Side-chain recognition between a minibinder and the lysozyme inhibitor PliI

The surface covered by the binder was a set of β-strands and adjoining loops on PliI, an inhibitor of I-type lysozyme from Nitrogeniibacter aestuarii. It offered an exposed strand edge and a nonpolar patch flanked by charged residues. All structures and effects on binding described here were computed, and none has been tested by experiment.

Target sequence: MFKVLVTTSCAVFLCAQTALADEAERFVGQVALPNGQTVVVAEGDLEARARGSYSVRLYEAAKASDTGALFVSGIVMPRMGTVECVMVSDPDSDGEPEVVVMTRSVGTGGKRSARVFDVLDGRIDPLITVDDLPADADVLDALKARATVRDEVKKRQADRLKK

Starting binder, 75 residues: SSEAEERDRILFEIARRILGEPEQIVRMRRDPETGEVSISQIDPDDLDGPPAKEFILSEEIVDALIDLYEERRRQ

Folding the sequences together gives this model.
């Protein structure tokens, strides 16, 4: 049902709605975090479709005396291709959610890429990326595989440093 | 809200144009006590290291930069 189609349906739905919010063809989208913060992702202005930048901005909930969300911090990333969607991903039910930005190359093949961002203590950090996946690839599955390998390498390094 | 978000977006555009390199990361933070904004160029391979370039701007200067950017775009 919904959970079986979450990776495809949520991504497509968010992309379609957020892509029309600002300028024609420029991606702007947002996701809510479980703690009430909001993350806004936007492609940079006046850039080529094949290359440019995007921002990831963190906002807190507005205070009672303030009509807008309070900007906390943000990051500007280089962009390869166009942003297709932004989503919150929870790789397991006990894990802390992360923000995933998916991009698609312009040109032959329509390859897919994605980057995971950690949002912790008011700071946004890029974590895992997967690049140049086939056009029909399961991006979330590829990210999970990448995360598993990275965690294993970090554990081995930490174990070696203990003694 | 949407006006404040638009001004934040303009600030990110300014930061990208001033500090952005194709393969570098630009980070911004707002100090909640002073309203000062830091804009930093960060090495993607060393996120916790010192920034290569950094500006710390008062809230007043940030507002002035946004206003100038908006004025120039209308020309």
């Amino acid at each position: 049902m919904f959970k079986v189609l979450v990776t495809t349906s949520c991504a497509v739905f968010l992309c379609a709605q957020t892509a029309l919010a600002d300028e024609a063809e420029r991606f702007v989208g947002q996701v809510a975090l479980p703690n009430g913060q909001t993350v806004v992702v936007a492609e940079g202005d006046l850039e080529a479709r094949a290359r440019g930048s995007y921002s990831v901005r963190l906002y807190e909930a507005a205070k009672a005396s303030d009509t807008g969300a309070l900007f906390v911090s943000g990051i500007v990333m280089p962009r390869m291709g166009t942003v297709e969607c932004v989503m919150v991903s929870d790789p397991d039910s006990d894990g802390e959610p992360e923000v995933v930005v998916m991009t698609r190359s312009v040109g032959t093949g329509g390859k897919r890429s994605a980057r995971v961002f950690d949002v912790l203590d008011g700071r946004i950090d890029p974590l895992i990326t997967v690049d140049d996946l086939p056009a029909d690839a399961d991006v979330l599955d590829a990210l999970k595989a990448r995360a598993t390998v990275r965690d294993e390498v970090k554990k081995r390094q930490a174990d070696r440093l203990k003694k | 809200s949407s006006e404040a978000e638009e001004r934040d977006r303009i600030l990110f555009e300014i930061a990208r144009r001033i500090l952005g390199e194709p393969e570098q990361i630009v980070r911004m933070r707002r100090d909640p006590e002073t309203g000062e904004v830091s804009i930093s160029q960060i090495d993607p391979d060393d996120l916790d290291g010192p920034p290569a370039k950094e500006f710390i701007l008062s809230e007043e200067i940030v507002d002035a930069l946004i206003d100038l950017y908006e004025e120039r775009r209308r020309q």

The binder laid its first helix across the patch and paired its first strand with target residues V72 to V76. Each variant was compared with its parent, the best design up to that point.

The first variant, R9->Y in the binder's first helix, left predicted binding essentially unchanged. The arginine had formed a salt bridge with target D45 but lay near the positive target R26. Tyrosine hydrogen-bonded to R26 and to the target backbone at E43 and D45, apparently an even trade.

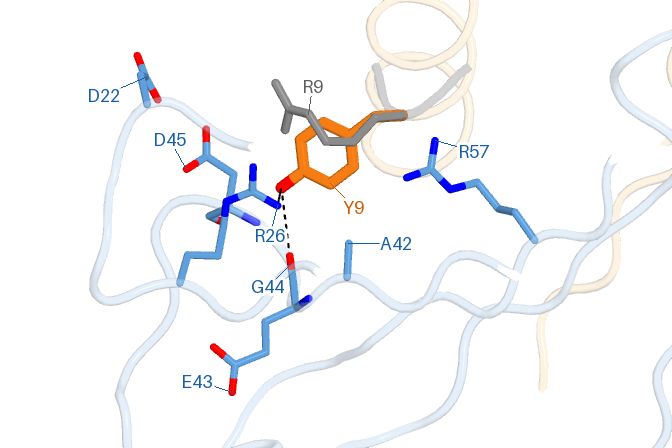
R9->Y near target R26, E43, D45 and R57, with the old side chain gray, the new one orange and target residues blue. Each close-up shows one of several predicted models, with close polar atoms joined by dashes; the text goes by what most predictions agree on, which may be fewer bonds.

With E5->L/D48->S, predicted binding was also about the same. In the helix, leucine kept the glutamate's contact with target Y59 and its backbone hydrogen bond to target R57. Serine gave up the salt bridge from binder loop residue 48 to target R123, suggesting that this bridge was dispensable or its loss offset.

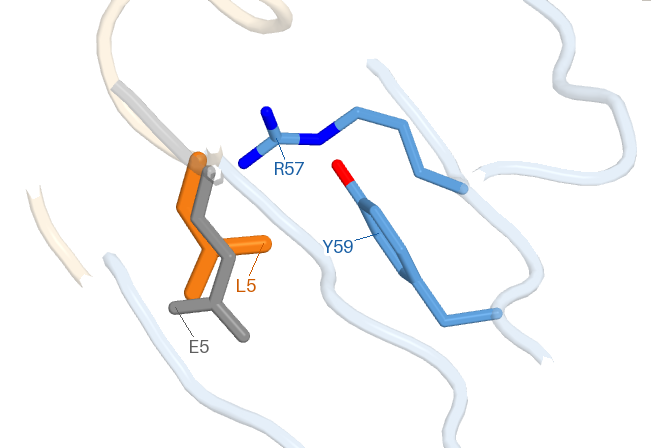
E5->L beside target R57 and Y59.

R29->K, in the binder's strand, made no appreciable difference to predicted binding. Lysine still rested against target S73, and the close approach of like charges at target R123 disappeared without evident benefit.

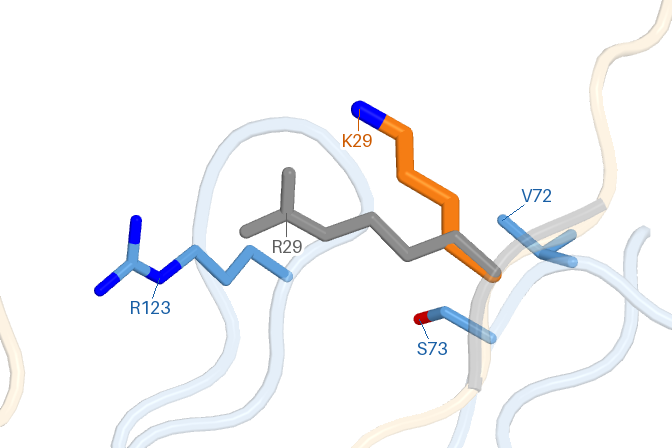
R29->K with target V72, S73 and R123.

Predicted binding was weaker for E13->L/R27->E. Leucine in the helix lost the glutamate's hydrogen bond to the target D45 backbone. In the strand, R27 had formed a salt bridge with target D125 and a hydrogen bond to the target I124 backbone; glutamate lost both and placed a negative charge near D125. The bridge from binder D48 also vanished. Charge reversal was a plausible cause, though it was not tested alone.

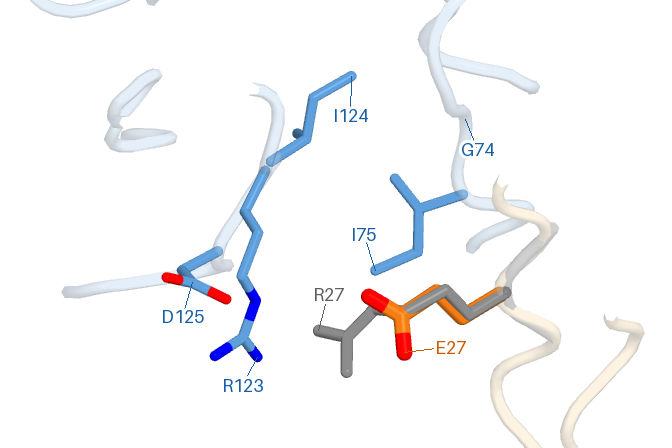
R27->E near target R123, I124 and D125.

The strand substitutions R27->H/R30->Y were expected to hurt. Tyrosine preserved the contact with target F71 and the backbone pairing with target V72. Histidine lay against target I75 but made neither of the arginine's polar bonds, and the binder's D48 bridge was again lost. The contacts pointed toward position 27 without isolating it.

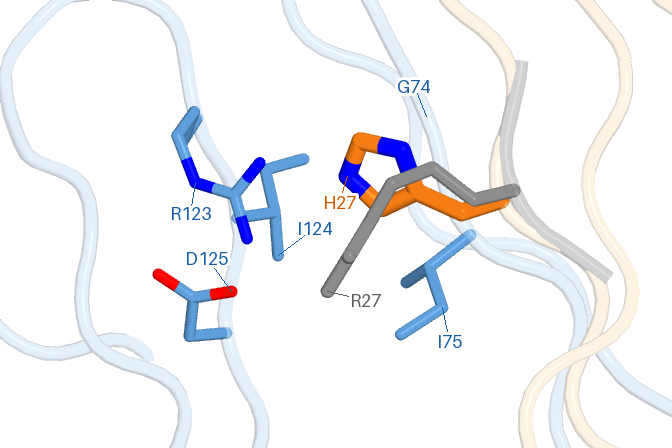
R27->H with target I75, I124 and D125.

R9->M greatly reduced predicted binding, and the variant could not be placed reliably on the target. Methionine lacks the polar end with which both arginine and tyrosine had engaged the target's D45 loop, which may explain the difference.

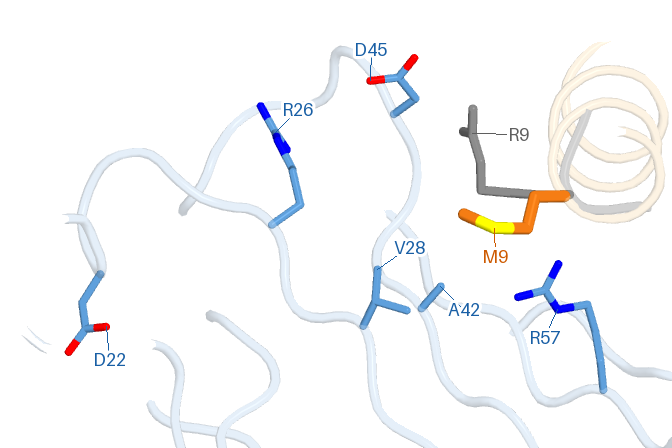
R9->M near target R26, D45 and R57.

After E5->S, predicted binding stayed roughly level. Serine no longer lay against target Y59 but added a hydrogen bond to target R57, perhaps in compensation.

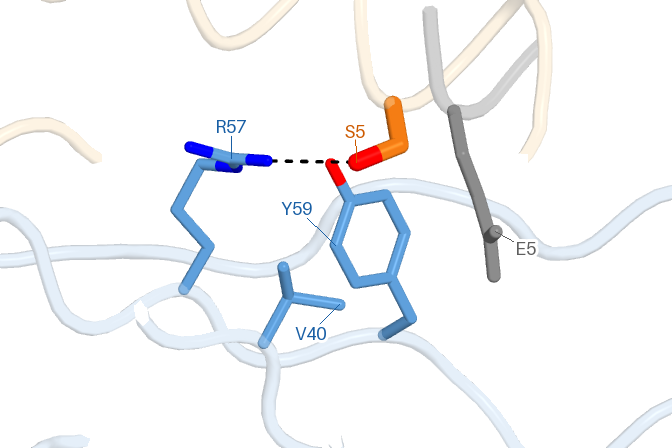
E5->S with target R57 and Y59.

E13->K/L47->I gave weaker predicted binding. Lysine turned a like-charge pairing with target D45 into a salt bridge, and isoleucine in the binder's loop kept the contacts with target R123 and P126. However, the hydrogen bond to the D45 backbone was gone, and binder R16 lost its salt bridge to target E47 and its hydrogen bond to target S53. The new charge pair may have come at the expense of this neighboring network.

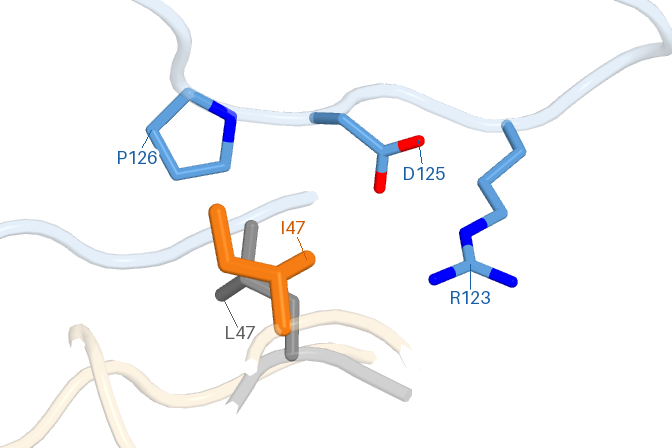
L47->I beside target R123, D125 and P126.

For V26->I in the strand, predicted binding was nearly unchanged. Both β-branched residues touched target V76 and paired with its backbone. Binder R16 lost its hydrogen bond to target S53, at no apparent cost.

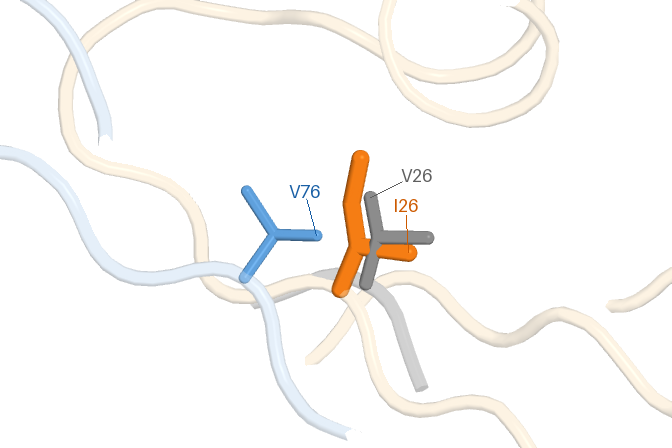
V26->I beside target V76.

Predicted binding was far weaker with I25->F, for which no dependable bound arrangement emerged. The isoleucine had fitted against target I75 and M77. A larger, rigid ring may not have been accommodated so close to the paired strands.

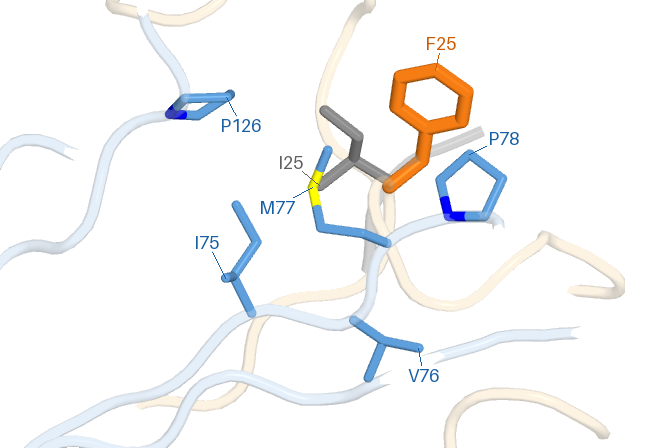
I25->F, overlaid on the parent's pose, with target I75, M77 and P126.

Q24->L/R30->V reduced predicted binding. Binder loop position 24 only grazed the target with either residue. Valine at 30 still touched target F71, but the backbone pairing with target V72, which tyrosine had preserved, was lost. Fraying at this end of the strand was a possible cause.

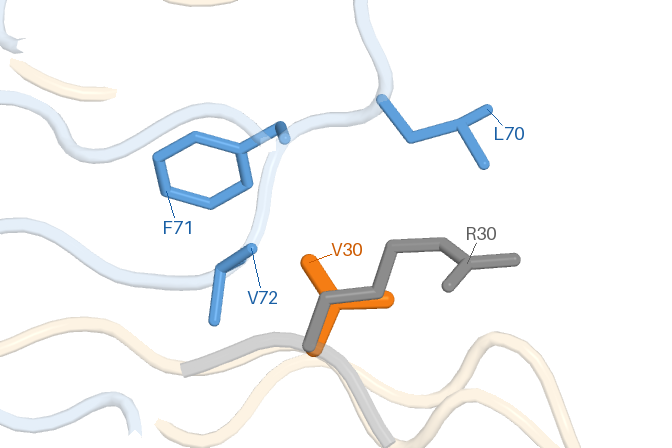
R30->V with target F71 and V72.

The pair F12->L/L47->E was expected to hurt. From the helix, the phenylalanine ring had spanned target S55, R57, F71, G74, I75 and V76, whereas leucine reached only R57, G74 and V76. Glutamate at binder position 47 lost the backbone hydrogen bond to target R123 and scarcely met target P126. Either loss could have mattered.

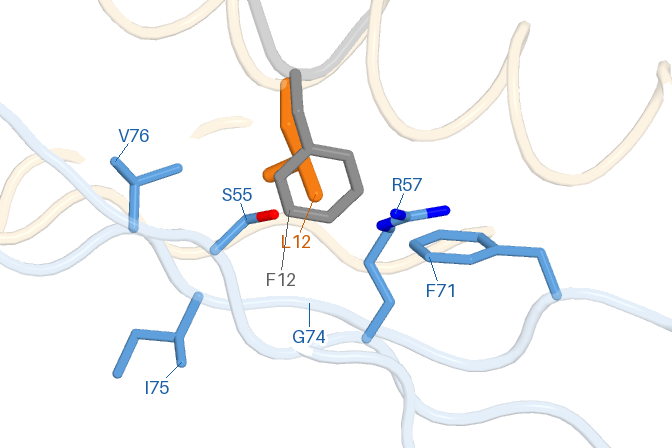
F12->L among target S55, R57, F71, G74, I75 and V76.

E5->M improved predicted binding, and this variant became the parent. Methionine lay against target Y59, without the earlier backbone hydrogen bond to target R57. A flexible, sulfur-containing chain can suit an aromatic face, but leucine had also touched Y59, so the contacts did not explain the gain.

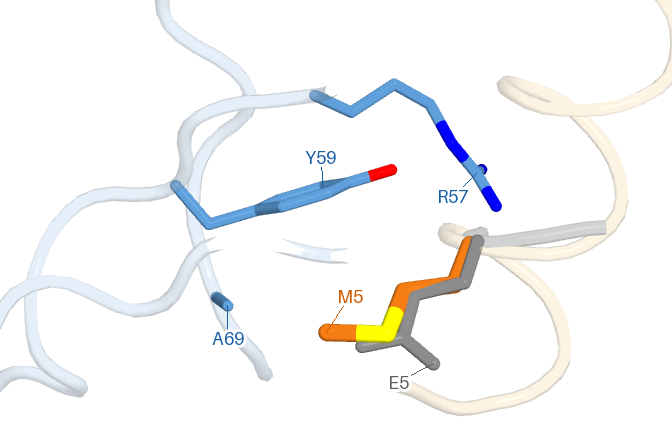
E5->M with target R57, Y59 and A69.

On the new parent, R9->L/R27->Q made predicted binding much weaker. Leucine touched target A42 and R57 but could not form a salt bridge to target D45. Glutamine settled against target I75 without the bonds to target I124 and D125, and the binder's D48 bridge was lost. The result agreed with earlier variants at both positions, although the shares could not be separated.

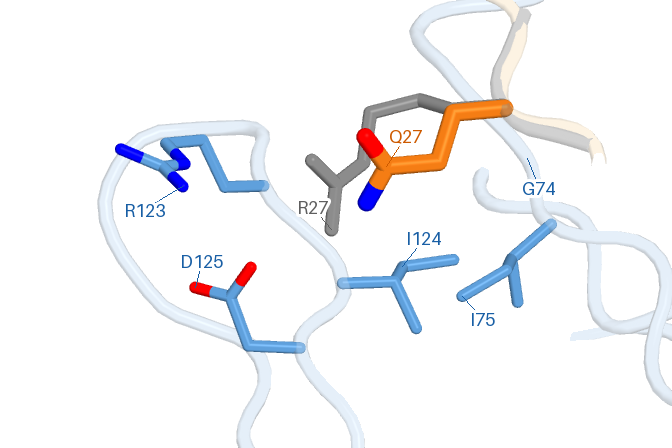
R27->Q near target I75, I124 and D125.

Predicted binding was stronger with G20->M, which was carried forward. Glycine, in the loop after the binder's first helix, had made no lasting contact. Methionine reached target V76, M77 and P78, probably burying more nonpolar surface, and binder R16 gained a hydrogen bond to the target D45 backbone.

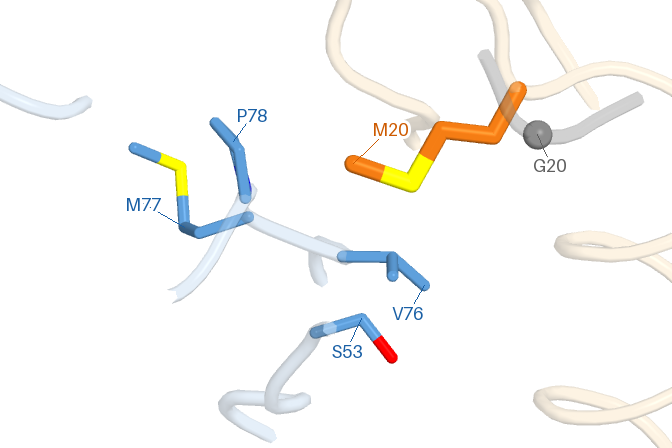
G20->M with target V76, M77 and P78.

M28->V/R73->E was expected to help, and both substitutions were kept. Valine retained the methionine's contact with target F71 and backbone pairing with target G74. In the binder's second helix, R73 had made no consistent contact, while the glutamate lay near the like-charged target D45. Valine's preference for β-strands may have contributed, but the contacts offered no explanation and neither substitution was tested alone.

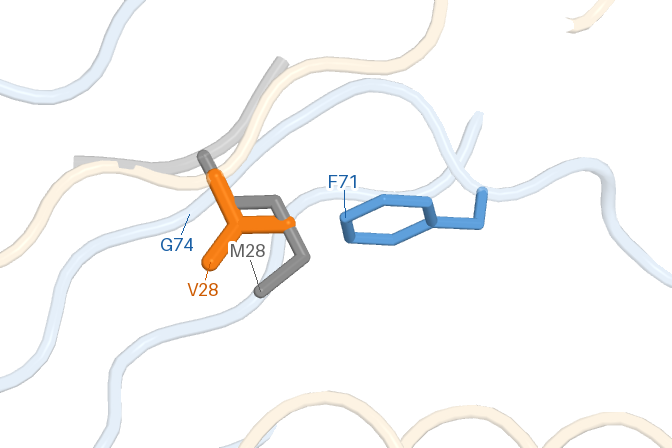
M28->V beside target F71 and G74.

The best design overall carried E5->M/G20->M/M28->V/R73->E. Its interface was modeled with confidence, and its predicted binding was far stronger than that of the starting binder.

Final binder: SSEAMERDRILFEIARRILMEPEQIVRVRRDPETGEVSISQIDPDDLDGPPAKEFILSEEIVDALIDLYEERERQ

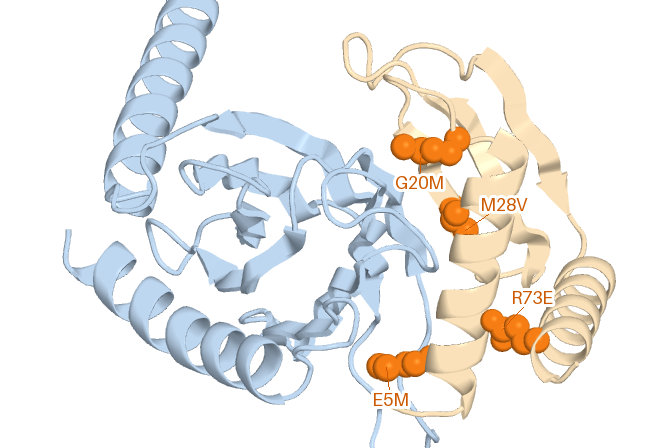
The final complex, with the target pale blue, the binder pale orange and the side chains that differ from the start as orange spheres.

For this target, the predictions favored a binder strand paired with target V72, G74 and V76 through positions 30, 28 and 26, next to a nonpolar core. That core used an aromatic ring at binder position 12, a compact aliphatic residue at 25 and a methionine at 20 reaching the target's V76 to P78 stretch. At the other end, methionine at binder position 5 and aspartate at 8 met target Y59.

At the rim, the predictions favored arginine or tyrosine at binder position 9 for the target's D45 loop, glutamate at 13 and arginine at 16 for target D45 and E47, and arginine at 27 for target I124 and D125. Conservative substitutions at binder positions 26 and 29 were tolerated. The clearest things to avoid were methionine at 9 and phenylalanine at 25. Variants that replaced binder F12, E13 or R27, or broke the strand pairing at 30, also had weaker predicted binding, though each carried a second substitution.